Designing a nanobody against a Paenibacillus mucilaginosus dioxygenase

The binder covers a largely hydrophobic surface of beta strands and adjoining loops, dotted with acidic residues, on a 2OG-Fe dioxygenase family protein from Paenibacillus mucilaginosus. All structures and outcomes here come from a computed prediction of the interface, and none is confirmed by experiment.

Target sequence: MVRRHVRPPRAGERLGHQDHQYRILAKPQEAGLPTPEGIHRDGTTFILTFLIERCSIEGGETGIYSLNREPIGRLTLAEPMDCIIGDDRRTMHGVTPVTLRPGAESGYRDVLIAAFTKIPRGND

Starting nanobody: QVKLEESGGGLVQAGGSLRLSCAASERLFDGDAMAWFRQAPGAEREFVAVIFNFIDMPYYADSVKGRFTISRDNAKVTVYLQMNNLKREDTAVYFCAVTKGYYVSTREKYYAYWGQGTQVTVSS

Co-folded model of the target and the binder:
Amino acid sequence: MVRRHVRPPRAGERLGHQDHQYRILAKPQEAGLPTPEGIHRDGTTFILTFLIERCSIEGGETGIYSLNREPIGRLTLAEPMDCIIGDDRRTMHGVTPVTLRPGAESGYRDVLIAAFTKIPRGND
Amino acid sequence: QVKLEESGGGLVQAGGSLRLSCAASERLFDGDAMAWFRQAPGAEREFVAVIFNFIDMPYYADSVKGRFTISRDNAKVTVYLQMNNLKREDTAVYFCAVTKGYYVSTREKYYAYWGQGTQVTVSS
């Protein structure tokens, strides 16, 4: 996994947040594991996952599940800036392994992950 | 089933401003997003702007950045599109749309609910 720093979303937000860019590598005979812990919750309020790029890979499908582990949806981020919203209070999520396309010698999935923790509002 | 109703369209001079509104028939969840698309005569429907429901984080098509502003009123389940410095090429039917299920995209196929559209015509 290669980590890069990306500029966070701009002002107007009432949430504390952190952004990290991740590259998950796929190699011959070694799948990349975007969520090695499987289906999980991250302990934040919301997690945004933006696709930056897919290169020479298959897989990397996001599953979204209820807290009872019932499937809500499955989506593969396909185009740059497609985004999946993780509502960590109400859902769990996991991403399938990424594997090389036939004939490729290396590949990767790059995403920006923005995690937001809700801060109590003073003026509701 | 979410119903969406656009309003605020009309005829406006080039360089002028117009504000569109879209009211949803029910409260949207934090995992939802509302967007504007537009369709010029003889063209495919194209993305204009989207805003996440849980956070004020807008995203725009390049053709409207700096001129259009998307915003929302959580108490009324309404999204707005403020259109400034309008150009002849902004003439189109503008549609409000909602994606549900924790996915946001610039591609129309991921939006589950659509309004009927409101005409915006920009004269020379």
């Amino acid at each position: 996994m290669v980590r890069r720093h990306v500029r966070p979303p701009r002002a107007g937000e009432r949430l504390g947040h952190q952004d990290h860019q991740y590259r998950i590598l796929a190699k011959p005979q070694e799948a990349g594991l975007p969520t090695p812990e499987g289906i999980h919750r991250d302990g934040t309020t919301f997690i945004l996952t933006f696709l930056i790029e897919r290169c020479s890979i298959e897989g990397g499908e996001t599953g979204i599940y209820s807290l009872n582990r019932e499937p809500i949806g499955r989506l593969t981020l396909a185009e740059p800036m497609d985004c999946i919203i993780g509502d960590d209070r109400r859902t769990m999520h996991g991403v399938t392994p990424v594997t090389l396309r036939p004939g490729a010698e290396s590949g990767y999935r790059d995403v920006l992950i923005a995690a937001f923790t809700k801060i109590p509002r003073g003026n509701d | 089933q979410v119903k969406l109703e656009e309003s605020g369209g009309g005829l406006v001079q080039a360089g002028g401003s117009l504000r569109l509104s879209c009211a949803a028939s029910e409260r949207l969840f934090d995992g939802d997003a509302m967007a504007w698309f537009r369709q010029a005569p003889g063209a495919e429907r194209e993305f204009v702007a989207v805003i996440f429901n849980f956070i004020d984080m807008p995203y725009y098509a390049d053709s409207v950045k700096g001129r259009f502003t998307i915003s929302r009123d959580n108490a009324k389940v309404t999204v707005y599109l403020q259109m400034n410095n309008l150009k002849r090429e902004d003439t189109a039917v503008y549609f409000c749309a909602v994606t549900k299920g924790y996915y946001v995209s610039t591609r129309e196929k991921y939006y589950a609910y659509w309004g009927q559209g409101t005409q915006v015509t920009v004269s020379s």

Numbering runs sequentially along each chain rather than by an antibody scheme. Every change is to the binder, and each candidate is built on and compared with the running best, initially the starting nanobody.

Problem: F52 in CDR2 rests against target L48, F50, C83 and I85. What does F52R do?

Solution: Predicted affinity falls sharply, and the change is dropped. The model cannot place this candidate reliably. A charged side chain probably fares badly in such a nonpolar patch.

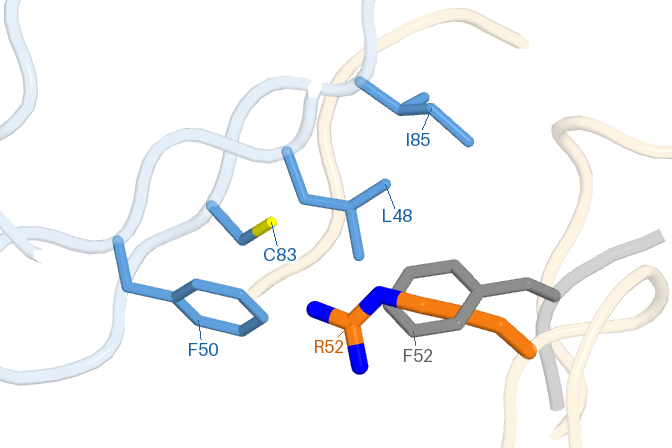
F52R beside target L48, F50, C83 and I85, with the old side chain gray, the new one orange and target residues blue. Only one of the repeated predictions is pictured each time, with dashes for its possible hydrogen bonds; a bond that most other predictions lack is treated as absent in the text.

Problem: How does F52V fare at the same patch?

Solution: Predicted affinity falls, so F52 stays. The binding geometry is uncertain, but valine is likely too small to replace the ring, even though it is hydrophobic.

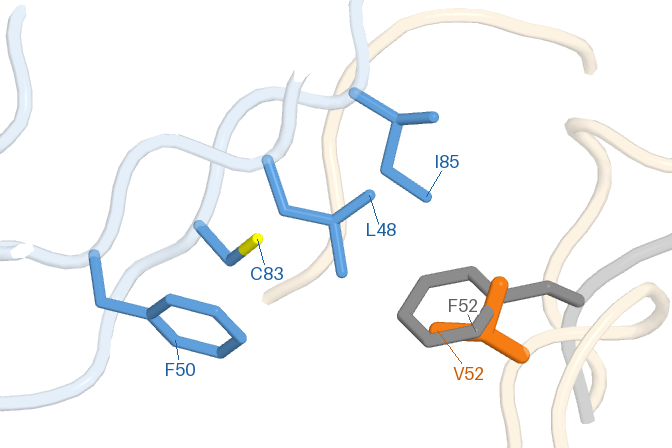
F52V with target L48, F50, C83 and I85.

Problem: Y102 in CDR3 contacts target I64 and I85, and shares a backbone hydrogen bond with the latter. What follows from Y102T?

Solution: The change is predicted to destabilize the complex and is discarded. No dependable structure emerges. Threonine has the same backbone groups, so lost ring packing is the likelier cause.

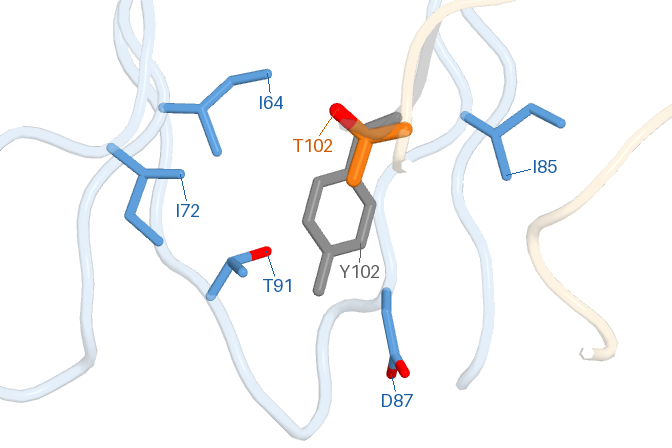
Y102T with target I64, I72, I85, D87 and T91.

Problem: In CDR1, D30 touches target F46 and forms a salt bridge with target R89, while G31 grazes target I85. V104 in CDR3 contacts target I85 and pairs its backbone with target C83. What about D30I+G31N+V104Y?

Solution: By the model, this candidate is far less likely to bind, and it is set aside. Its placement is unresolved. Tyrosine may crowd the paired backbones, but no single change can be blamed.

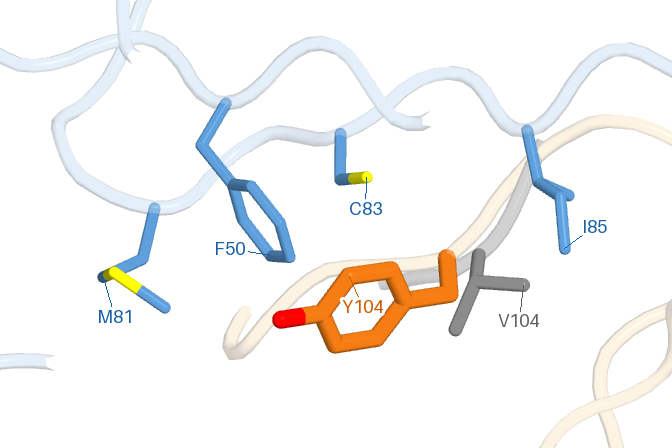
V104Y with target F50, M81, C83 and I85.

Problem: In CDR2, F54 meets target F46, L48, I85 and F116, and M57 meets target F50. Binder V104 lies along target C83 and I85. What does F54T+M57I+V104K do?

Solution: The predicted effect is strongly negative, and nothing is kept. The new contacts are uncertain. Removing a ring and adding charge beside nonpolar residues could both contribute.

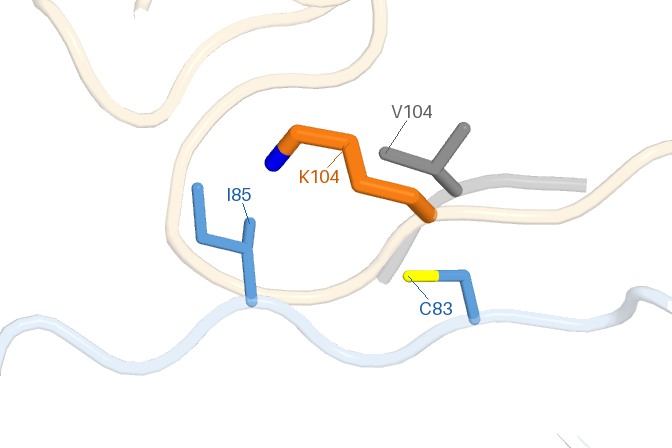
V104K with target C83 and I85.

Problem: Binder D30 engages target F46 and R89. What happens with D30W?

Solution: Predicted affinity stays about level, and D30 remains. Tryptophan lies against target F46, I85, G86 and D87, hydrogen bonding to D87. Losses may offset these gains: the R89 salt bridge goes, binder F54 leaves target F116, and binder R107 loses its salt bridge to target D82.

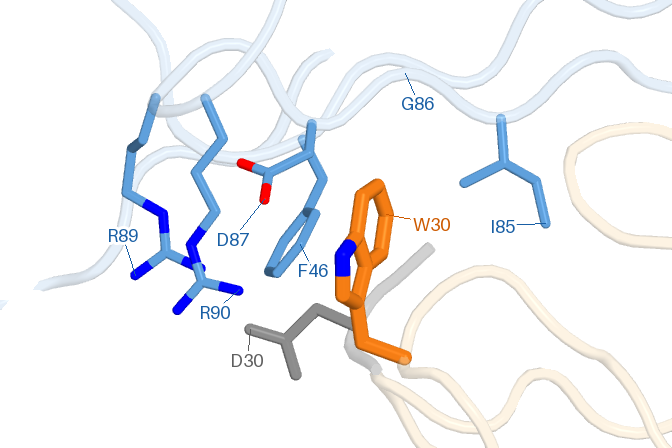
D30W with target F46, I85, G86, D87, R89 and R90.

Problem: I55 in CDR2 sits against target L15 and F116. How does I55L fare?

Solution: Predicted affinity falls, and I55 is retained. The model settles on no clear arrangement, so contacts cannot explain the result. The side chains are equal in size, which suggests that branching matters.

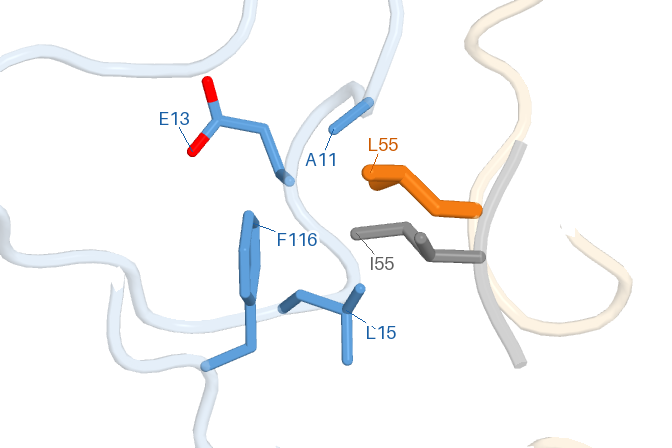
I55L with target A11, E13, L15 and F116.

Problem: Binder F54 and I55 together cover target L15, F46, L48, I85 and F116. R107 in CDR3 touches target E79 and forms a salt bridge with target D82. What is the effect of F54I+I55F+R107M?

Solution: The set is predicted to destabilize the complex and is not adopted. With no trustworthy geometry, poorer hydrophobic fit and the missing positive charge are both possible causes.

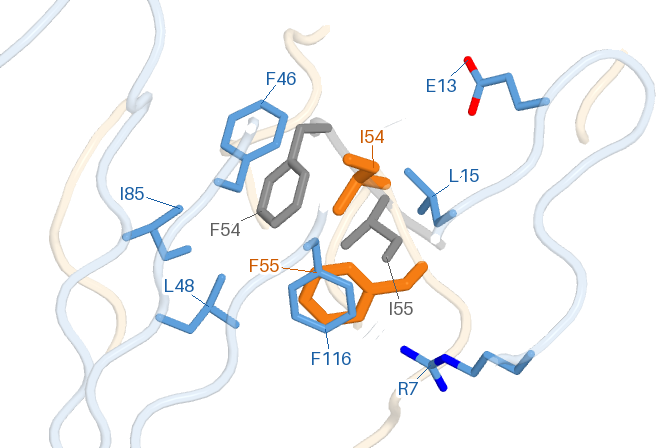
F54I and I55F with target R7, E13, L15, F46, L48, I85 and F116.

Problem: Binder G31 only brushes target I85, and K109 in CDR3 has no consistent target contact. What does G31T+K109E do?

Solution: Predicted affinity rises, and this becomes the running best. The binder shifts, with T31 settling against target I85 as Y102 loses its packing there. Threonine may fill space that glycine leaves empty, though K109E could also contribute.

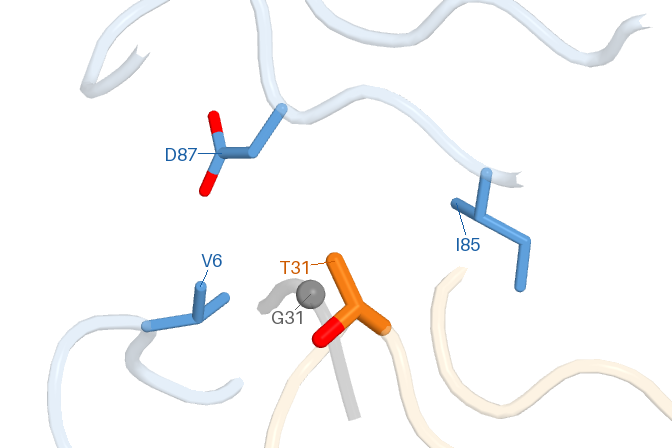
G31T with target V6, I85 and D87.

Problem: T106 in CDR3 makes glancing contact with target D82. What about T106R?

Solution: The predicted effect is positive, and R106 is carried forward. It only skims target M81 and D82, but the binder shifts and its Y59 gains contact with target F50. That repositioning, or attraction to the acidic surface nearby, may account for the gain.

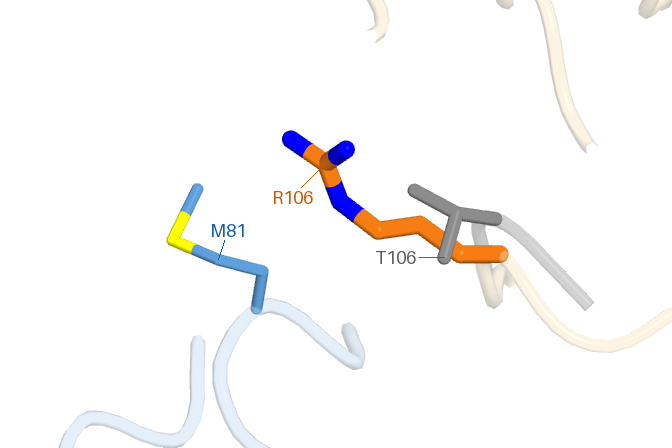
T106R with target M81.

Problem: F29 in CDR1 has no lasting contact with the target. What does F29S do?

Solution: Predicted affinity is essentially unchanged, and F29 stays. Serine makes no regular contact either, consistent with a position outside the interface.

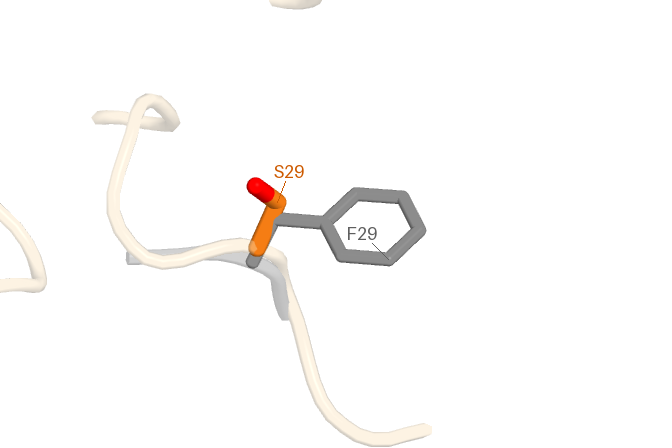
F29S, with no target residue near enough to draw.

Problem: In the running best, binder I55 touches target F116. How does I55V fare?

Solution: The predicted effect is neutral, so I55 remains. Valine keeps the F116 contact. It shares isoleucine's branching at the beta carbon, which may explain why it is tolerated while leucine, on the starting design, is not.

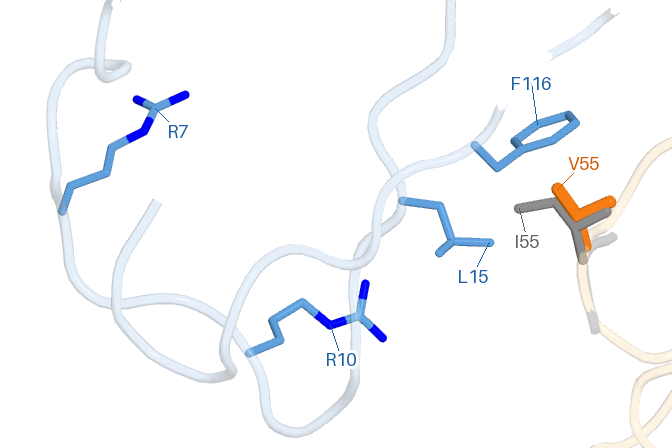
I55V with target R7, R10, L15 and F116.

Problem: Binder M57 now lies against target L48 and F116, while D32 in CDR1 and E108 in CDR3 lack stable target contacts. What follows from D32Q+M57L+E108P?

Solution: The set is predicted to stabilize the complex and joins the running best. L57 only grazes target L48 and F50, Q32 and P108 gain no steady partners, and binder Y59 loses target F50. These contacts do not explain the gain. Proline might stiffen CDR3, or removing negative charges might help near acidic target residues.

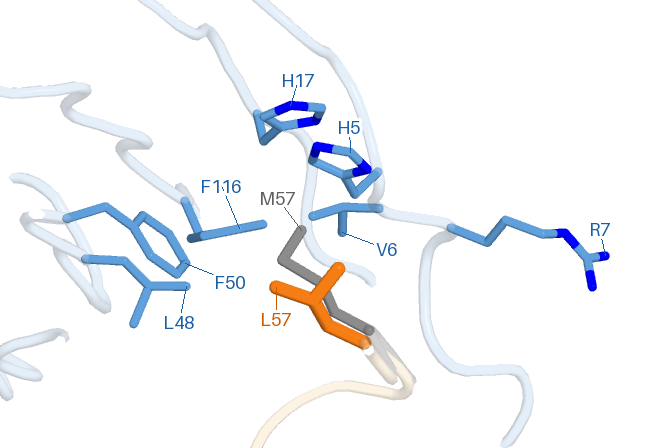
M57L with target H5, V6, R7, H17, L48, F50 and F116.

Problem: Binder T31 now contacts target I85 and D87, and binder I55 contacts target L15. What does T31G+I55V do?

Solution: The candidate is less likely to bind, by the model, and is discarded. G31 scarcely reaches target I85, although V55 touches target L15 and F116 and binder Y59 gains a hydrogen bond to the target M81 backbone. Since I55V alone is neutral on an earlier running best, losing threonine's packing is the likelier cause.

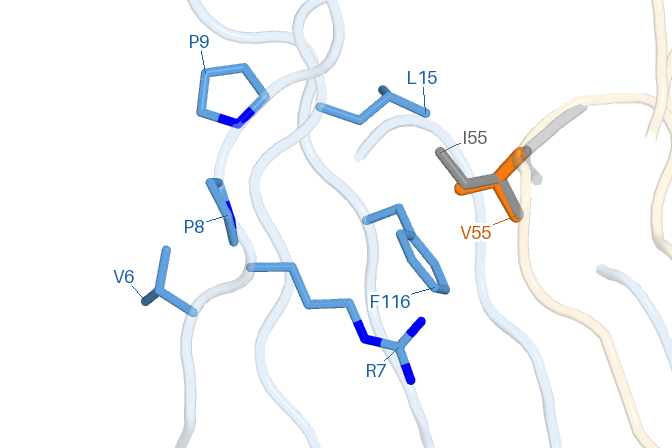
I55V with target V6, R7, P8, P9, L15 and F116.

Problem: Binder D30 touches target F46, binder F54 nestles among target L15, F46, L48, I85 and F116, and binder L57 skims target L48 and F50. What about D30K+F54Y+L57S?

Solution: Predicted affinity falls steeply, and the running best stands. The binder shifts. K30 keeps target F46 but sits near the like-charged target R89, and S57 just reaches target F116. Y54 hydrogen bonds to target E13 and retains only F46 of its hydrophobic partners. Repulsion and lost packing plausibly share the blame.

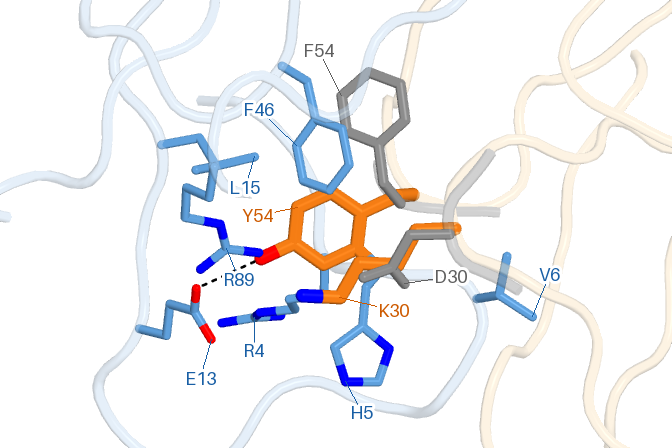
F54Y and D30K with target R4, H5, V6, E13, L15, F46 and R89.

The overall best carries G31T+D32Q+M57L+T106R+E108P+K109E. Its predicted affinity is far above that of the start, with moderate confidence in the modelled interface.

Final nanobody: QVKLEESGGGLVQAGGSLRLSCAASERLFDTQAMAWFRQAPGAEREFVAVIFNFIDLPYYADSVKGRFTISRDNAKVTVYLQMNNLKREDTAVYFCAVTKGYYVSRRPEYYAYWGQGTQVTVSS

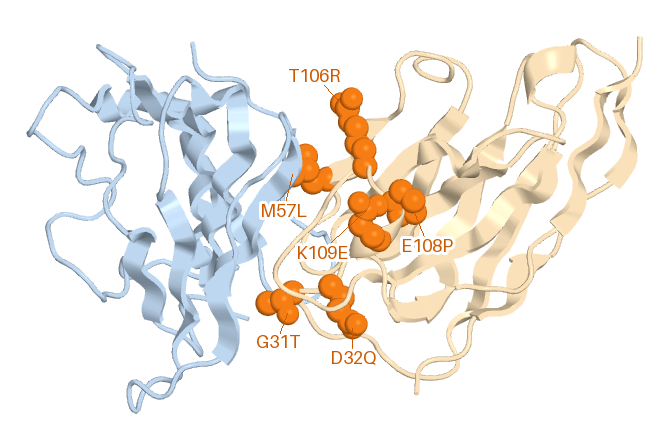
The final complex, with the target pale blue, the binder pale orange and side chains that differ from the start as orange spheres.

For this target, the predictions favor a hydrophobic CDR2: phenylalanine at 52 over target L48, F50, C83 and I85, phenylalanine at 54 reaching target L15, F46 and F116, and isoleucine or valine at 55. In CDR3, they favor Y102 and V104, whose backbones pair with the target strand at I85 and C83. Binder Y103 and S105, never varied, hydrogen bond to target D82, and binder R107 forms a salt bridge with target E79. Arginine is favored at binder position 106, and probably threonine at 31, while Q32, L57, P108 and E109 have support only in combination.

The predictions disfavor arginine or valine at binder position 52, threonine at 102 and leucine at 55. Less certainly, because the evidence comes from grouped changes, they also argue against replacing F54, putting bulk or charge at 104, and placing a positive charge at 30 beside target R89.